Q: The target is a cytoplasmic protein from an unclassified Bacillota bacterium.

Target sequence: MRVAVSVFDLHIPGVTSLKGKRKVIKSLIHRLRNRFNLSVSEIGYQDLWQRAELGMAVVCYNGAGTDSILEQIFTFIEAENGIEIIATRSEHY

Starting nanobody, numbered sequentially: EVQLVESGGGLVQTGDSLRLSCAASGSISSIASMAWFRQAPGKQRELVARVNRRGGIKYADFAKVRFTISRDTAKQTVYLQMSSLRPEDTAVYYCAVYHALNTYWGQGTQVTVSS

In silico complex, binder last:
Amino acid sequence: MRVAVSVFDLHIPGVTSLKGKRKVIKSLIHRLRNRFNLSVSEIGYQDLWQRAELGMAVVCYNGAGTDSILEQIFTFIEAENGIEIIATRSEHY
Amino acid sequence: EVQLVESGGGLVQTGDSLRLSCAASGSISSIASMAWFRQAPGKQRELVARVNRRGGIKYADFAKVRFTISRDTAKQTVYLQMSSLRPEDTAVYYCAVYHALNTYWGQGTQVTVSS
């Protein structure tokens, strides 16, 4: 059994208010939870209008399985209109 | 241990074109996407364009008319063709590679567009 954690640093260039950013991020989190078996939360930049940091964790048989799930999550977020991935970092346990 | 070598920046005049390139090397087994970002003095680093492994392309609004991203997968190299350059395009341009669930950055190449 392996656990992988990942942090996604996101830019949301089209929002003009903190309320607008939170709506976008809440919607993204809902769609991630519906599509994937993961734990996910906004963990940083809560006060910024166009920035968000998402932390997530996934479990699989092995490290290749956790990497595959996180790559699918990356592809899902990358395809979202109005959300840009700035950076990612990940660790395995 | 992904190494990035950027090239092609410089001083040009309004209306000129430049082609940036960024070669990724090192312990690369797969690359999910490659991207160009830029950062002007006093501003946040912003996406210019991104290409994923399957060839899907995404542009920032300011870039989609005048800039073209492309990738040579065999060389693990990403290009940014910039045309009709304006003074507001002046920035350090950074290559980003998303590999093994981490993000790697180049050192940046300066693009300066004089009026």

All structures and binding changes here are computed predictions, not measurements.

What does Asn102→Arg do in the nanobody's CDR3 loop, where asparagine hydrogen-bonds to the backbone of target Ser90?

A: Computed binding is essentially unchanged, so the starting design remains the incumbent. Arginine only grazes target Thr88, suggesting the lost bond is dispensable here.

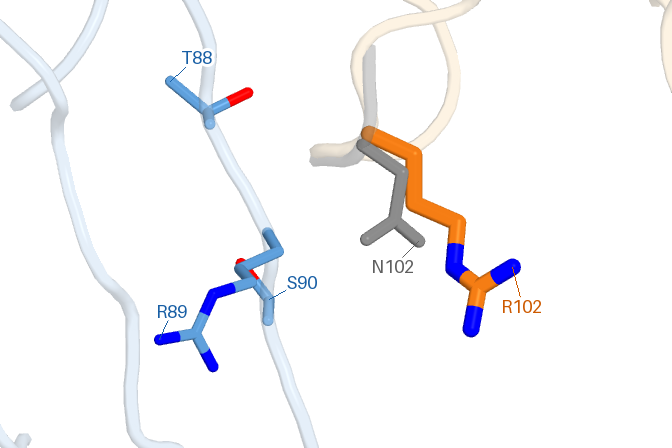
Asn102→Arg near target Thr88, Arg89 and Ser90, with the old side chain gray, the new orange and target residues blue. Each close-up shows one of several predicted models, with close polar atoms joined by dashes; the text follows the consensus of the predictions, so the two can differ.

Q: And Lys58→His + Leu101→Gly + Thr103→Ile? In CDR2, Lys58 bonds to the target backbone at Glu78, Glu80 and Ile83 and forms a salt bridge with Glu84. In CDR3, Leu101 lies against target Asp67, Leu70 and Glu71, while Thr103 hydrogen-bonds to target Thr88.

A: Predicted affinity decreases sharply, with no reliable placement of the nanobody. Losing the lysine's charge or the threonine's hydroxyl could be responsible.

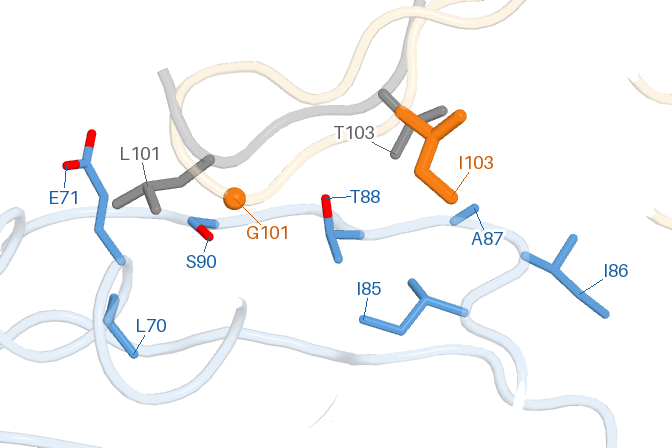
Leu101→Gly + Thr103→Ile, overlaid on the earlier pose, near target Leu70, Glu71 and Thr88.

Q: What about Lys58→Ser + Asn102→Gln, changing that lysine and the asparagine bonded to target Ser90?

A: This variant is far less likely to bind, by the model, and its pose is uncertain. Serine is too short and uncharged to stand in for lysine, a plausible cause, though not isolated.

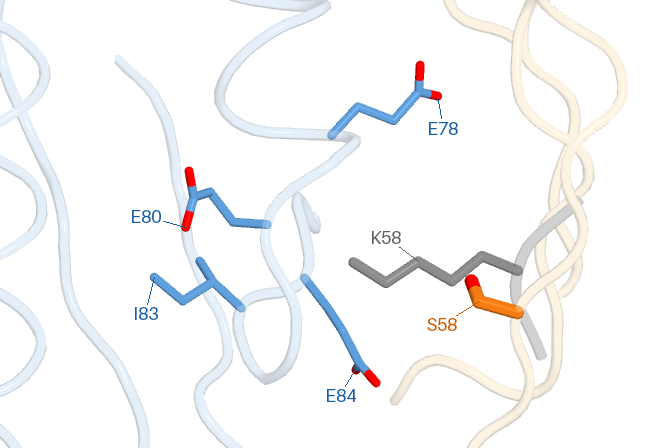
Lys58→Ser beside target Glu78, Glu80, Ile83 and Glu84.

Q: Next is Asn102→Gln + Thr103→Glu. These residues bond to target Ser90 and Thr88 respectively, and Thr103 also rests on target Ala87.

A: Computed binding goes down steeply, leaving no trustworthy pose. Glutamate may fit poorly where threonine pairs with the target strand, but Gln102 could contribute too.

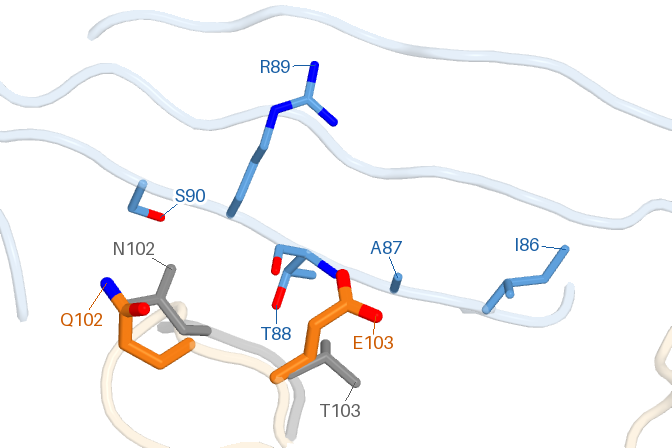
Asn102→Gln + Thr103→Glu, overlaid on the earlier pose, along target Ile86 to Ser90.

Q: How does Leu101→Ser fare? Leucine contacts target Asp67, Leu70 and Glu71, and its backbone bonds to target Thr88 and Ser90.

A: It is predicted to boost binding and becomes the incumbent. Serine keeps the backbone bonds and the Leu70 contact, and hydrogen-bonds to Asp67. A small residue probably suits this acidic spot better. Elsewhere, binder Arg53 gains a salt bridge with target Glu71, while binder Ser33 loses its bond to target Glu78.

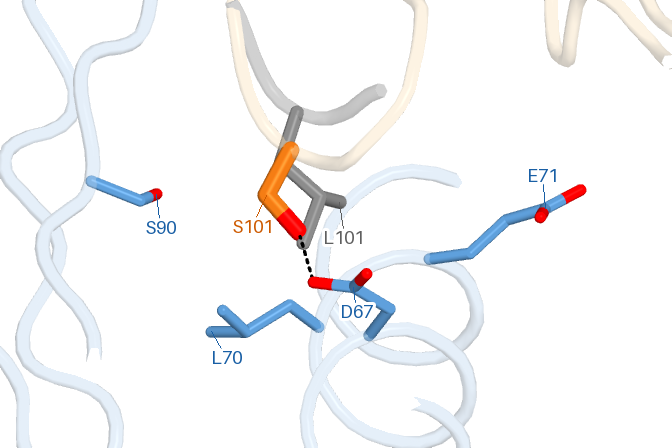
Leu101→Ser among target Asp67, Leu70, Glu71 and Ser90.

Q: And Asn102→Arg in this background, where asparagine still bonds to target Ser90?

A: Predicted affinity decreases. Arginine merely brushes target Thr88, and the binder's Ser101 loses its contacts with target Leu70 and Thr88. The substitution's effect seems to depend on its neighbors.

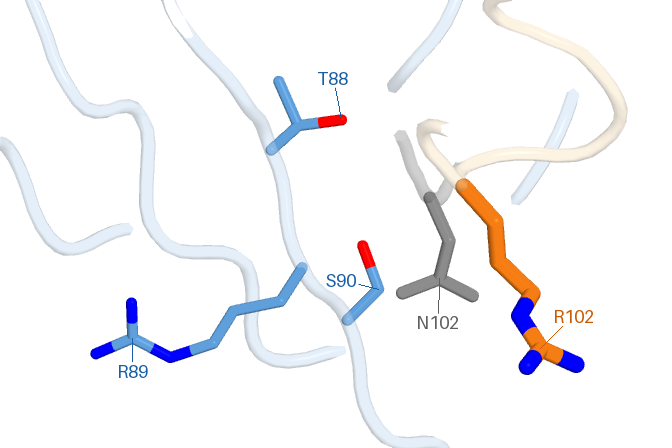
Asn102→Arg beside target Thr88, Arg89 and Ser90.

Q: What follows from Ala100→Val in CDR3? Alanine hardly reaches target Asp67.

A: Computed binding goes down. Valine does settle against Asp67, but the binder's Ala32, Arg50 and Lys58 lose contacts with target Glu71, Phe74 and Glu78 respectively. The extra bulk may shift this design's fit.

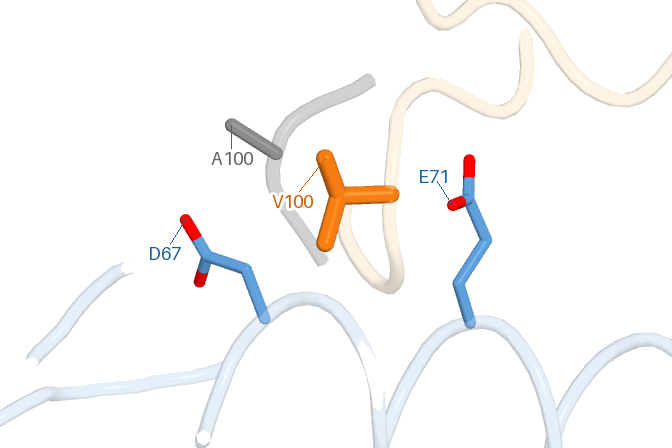
Ala100→Val near target Asp67 and Glu71.

Q: Consider Ser33→Ala + Arg53→Tyr. Ser33, in CDR1, skims target Phe74, and Arg53, in CDR2, pairs with target Glu71.

A: The pair is predicted to diminish binding greatly, and no dependable pose emerges. Removing a positive charge opposite the acidic helix may hurt, as may losing serine's hydroxyl.

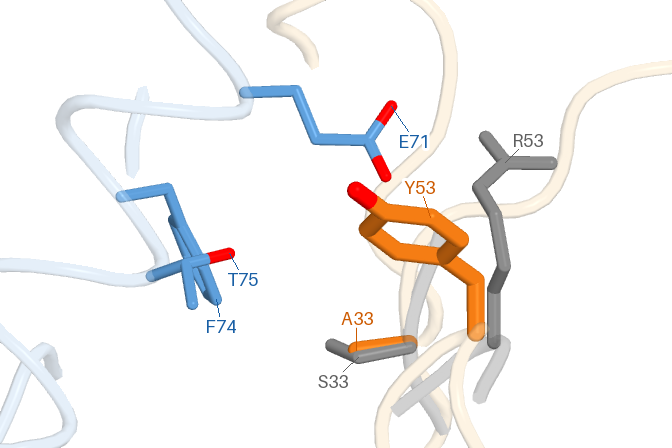
Ser33→Ala + Arg53→Tyr, overlaid on the earlier pose, near target Glu71, Phe74 and Thr75.

Q: And Asn52→Ser, at a CDR2 position without lasting target contact?

A: Predicted affinity stays about level, and the incumbent stands. Serine does not engage the target either.

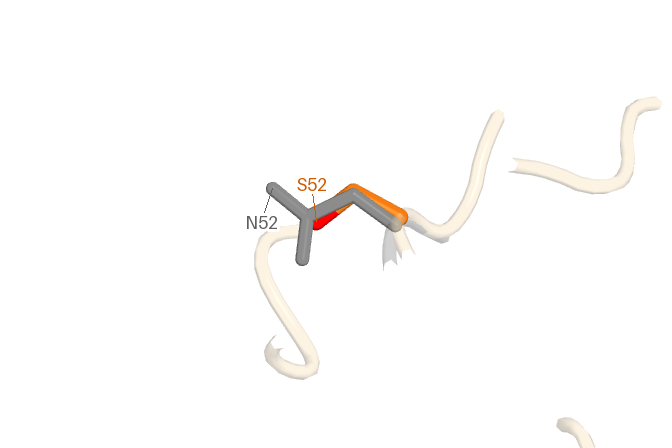
Asn52→Ser, with no target residue near enough to draw.

Q: What about Ser33→Thr + Tyr98→Glu? Ser33 grazes target Phe74, while Tyr98, in CDR3, lies against target Glu71, Phe74 and Thr88.

A: Computed binding goes down heavily, with no convincing pose. Replacing an aromatic ring with a negative charge near Phe74 and Glu71 looks unfavorable, though Thr33 may share the blame.

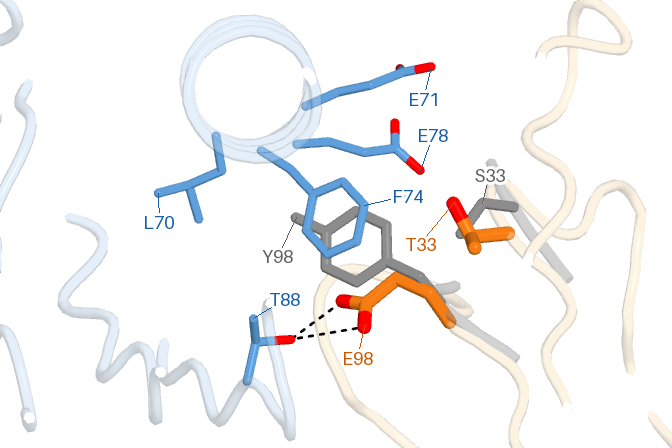
Ser33→Thr + Tyr98→Glu near target Leu70, Glu71, Phe74, Glu78 and Thr88.

Q: Now Ala32→Leu + Gly56→Asp + Ser101→Gly. Ala32, in CDR1, touches target Glu71, Gly56 in CDR2 has no stable contact, and Ser101's side chain meets target Asp67 and Leu70.

A: Predicted affinity increases, making this the incumbent. Leu32 reaches both target Glu71 and Phe74, Asp56 stays clear, and Gly101 keeps only backbone bonds to target Thr88 and Ser90. Binder Ser33 now contacts Phe74 and regains its bond to target Glu78. Better coverage of Phe74 may help, but no substitution can be credited alone.

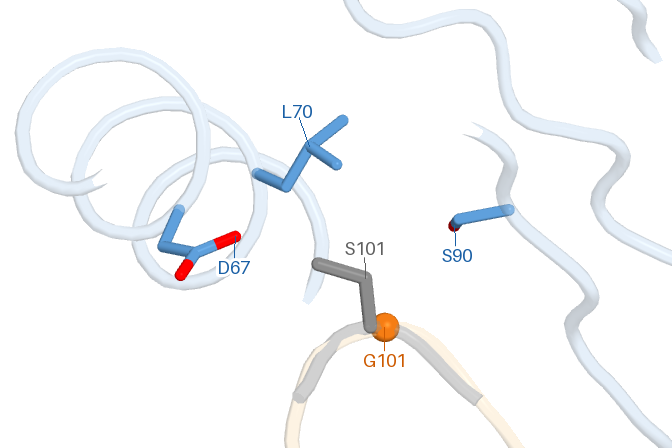
Ser101→Gly near target Asp67, Leu70 and Ser90.

Q: And Asn52→Ser + Gly101→Ser + Asn102→Arg? Asn52 brushes target Glu78, Gly101's backbone bonds to target Thr88 and Ser90, and Asn102 bonds to Ser90.

A: This is much less likely to bind, by the model. Ser52 still only brushes Glu78. Ser101 reaches target Asp67 and Leu70 but loses the Thr88 bond, and Arg102 gives up the Ser90 bond. Weaker attachment to the strand may contribute, though the contacts hardly explain so large a drop.

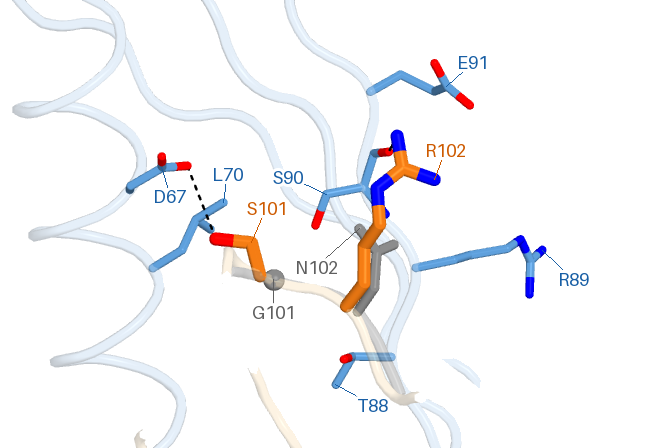
Gly101→Ser + Asn102→Arg near target Asp67, Leu70, Thr88 and Ser90.

Q: What does Arg53→Thr + Tyr98→Trp do? Arg53 pairs with target Glu71, and Tyr98 rests on target Phe74 while bonding to the backbone of target Ile85 and Ile86.

A: It is predicted to diminish binding. Tryptophan spreads across target Leu70, Glu71, Phe74 and Thr88 and bonds to Thr88, while Thr53 loses touch with the target. The broader packing apparently cannot replace the salt bridge and tyrosine's backbone bonds.

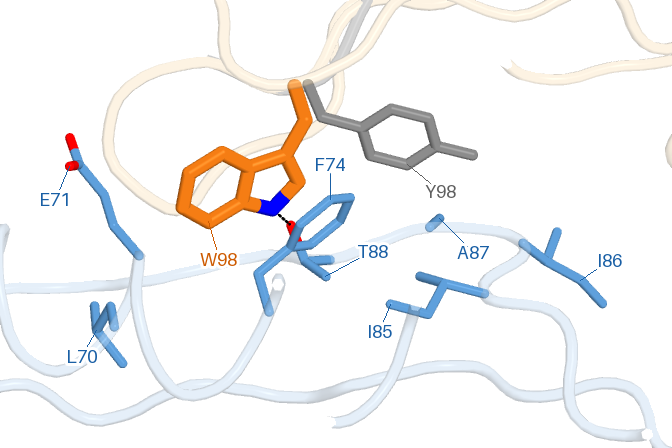
Tyr98→Trp among target Leu70, Glu71, Phe74, Ile85, Ile86 and Thr88.

Q: And Ala100→Val + Gly101→Ser? Ala100 now lacks a consistent contact, and Gly101's backbone bonds to target Thr88 and Ser90.

A: Computed binding goes up, and the incumbent now carries both. Val100 lies against target Asp67, and both new residues bond to Ser90 through their backbones. Binder Tyr98 adds packing against target Ile85 and Ile86, while binder Asn102 releases Ser90. Valine was unfavorable earlier, so its value probably depends on how the whole loop sits.

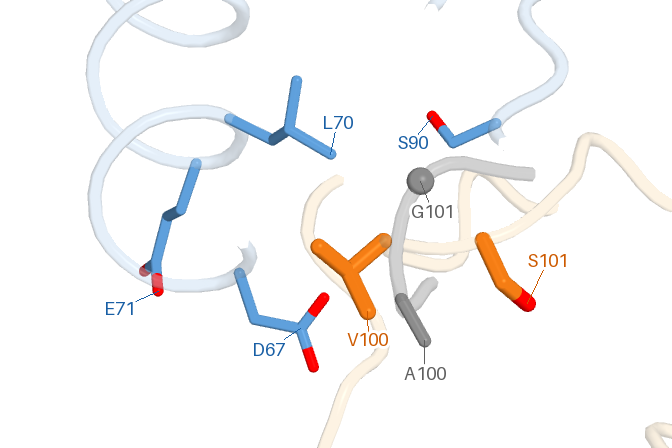
Ala100→Val + Gly101→Ser near target Asp67, Leu70, Glu71 and Ser90.

Q: How about Tyr98→Leu alone? Tyrosine contacts target Phe74, Ile85 and Ile86 and bonds to both isoleucines' backbones.

A: Predicted affinity decreases sharply. Leucine still touches Phe74 and Ile85 but cannot make those bonds, and binder Ser33 and Val100 lose contacts too. Hydrophobicity alone seems insufficient where tyrosine offers both a ring and a hydroxyl.

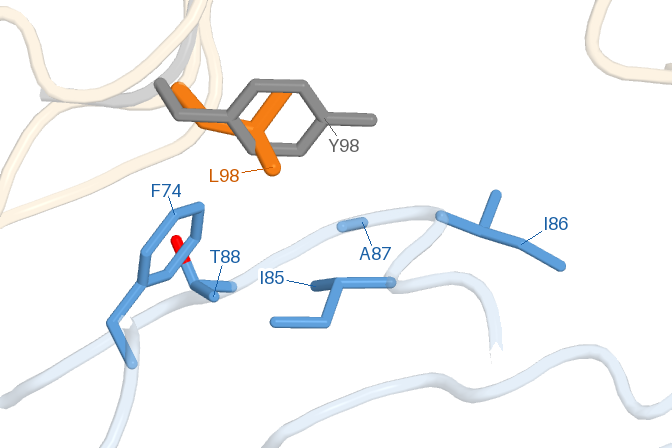
Tyr98→Leu beside target Phe74, Ile85 and Ile86.

Q: What of Ser33→Gly + Tyr98→Gln + Thr103→Ser? Ser33 meets target Phe74 and Glu78, Tyr98 links Phe74 with target Ile85 and Ile86, and Thr103 holds target Ala87 and Thr88.

A: Computed binding goes down. Gly33 loses contact, Gln98 keeps Phe74 but trades the isoleucines for a bond to Thr88, and Ser103 retains most of threonine's interactions. Framework Gln44 newly reaches target His11 and Arg51, apparently without offsetting the losses.

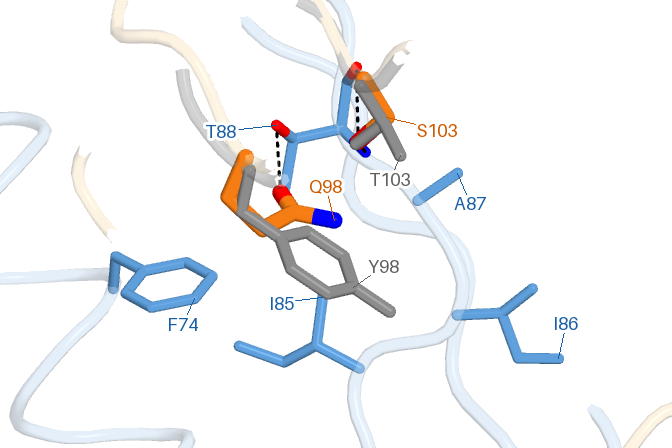
Tyr98→Gln + Thr103→Ser near target Phe74 and Ile85 to Thr88.

Q: And Arg54→Ala + Asn102→Arg? Arg54, in CDR2, grazes target Thr75, and Asn102 now only skims target Thr88 and Arg89.

A: The pair is more likely to bind, by the model, and becomes the incumbent. Ala54 makes no lasting contact, and Arg102 skims the same residues. Asparagine no longer had a bond to lose, but the contacts do not explain the gain.

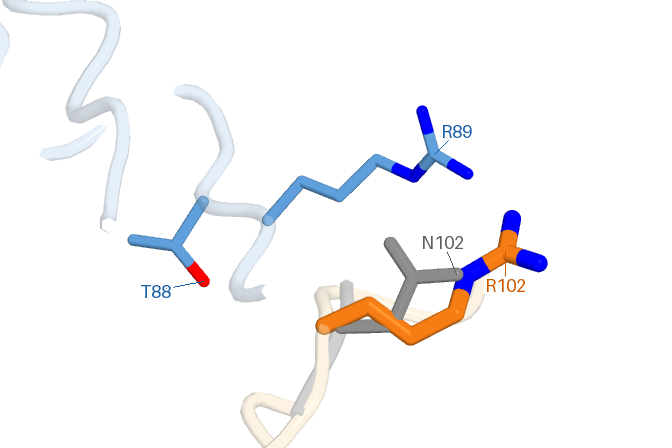
Asn102→Arg near target Thr88 and Arg89.

Q: Which design is best overall?

A: This incumbent, carrying Ala32→Leu + Arg54→Ala + Gly56→Asp + Ala100→Val + Leu101→Ser + Asn102→Arg. Its predicted affinity is far above the start's, and its interface is modelled confidently.

Final sequence: EVQLVESGGGLVQTGDSLRLSCAASGSISSILSMAWFRQAPGKQRELVARVNRAGDIKYADFAKVRFTISRDTAKQTVYLQMSSLRPEDTAVYYCAVYHVSRTYWGQGTQVTVSS

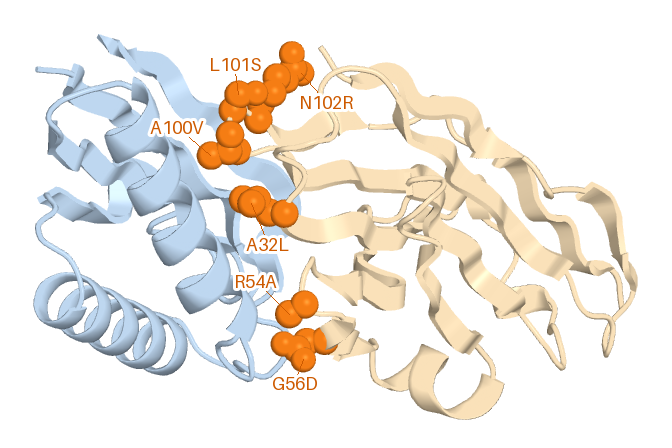
The whole final complex, with the target pale blue, the binder pale orange and side chains that differ from the start as orange spheres.

Q: What does this target want from a binder?

A: The predictions favor gripping its acidic helix and neighboring strand together. Binder Tyr98 links them, with a ring against target Phe74 and hydrogen bonds to the backbone of target Ile85 and Ile86. Along the strand, binder Thr103 pairs with target Thr88, a small residue at binder position 101 bonds to target Ser90, and framework Phe37, Leu47 and Trp105 cover target Glu84 and Ile86.

On the helix, the favored design sets binder Leu32 and Ser33 against Phe74, with positive side chains facing the acidic surface: Arg53 at target Glu71, Arg50 at target Glu78, and Lys58 at the backbone there and just beyond.

The predictions argue against replacing Tyr98 or keeping bulky leucine at 101. Changing Ser33, Arg53, Lys58 or Thr103 also looks risky, though these were altered only in combinations. Val100 and Arg102 are favored only in some backgrounds, so each needs judging alongside its neighbors.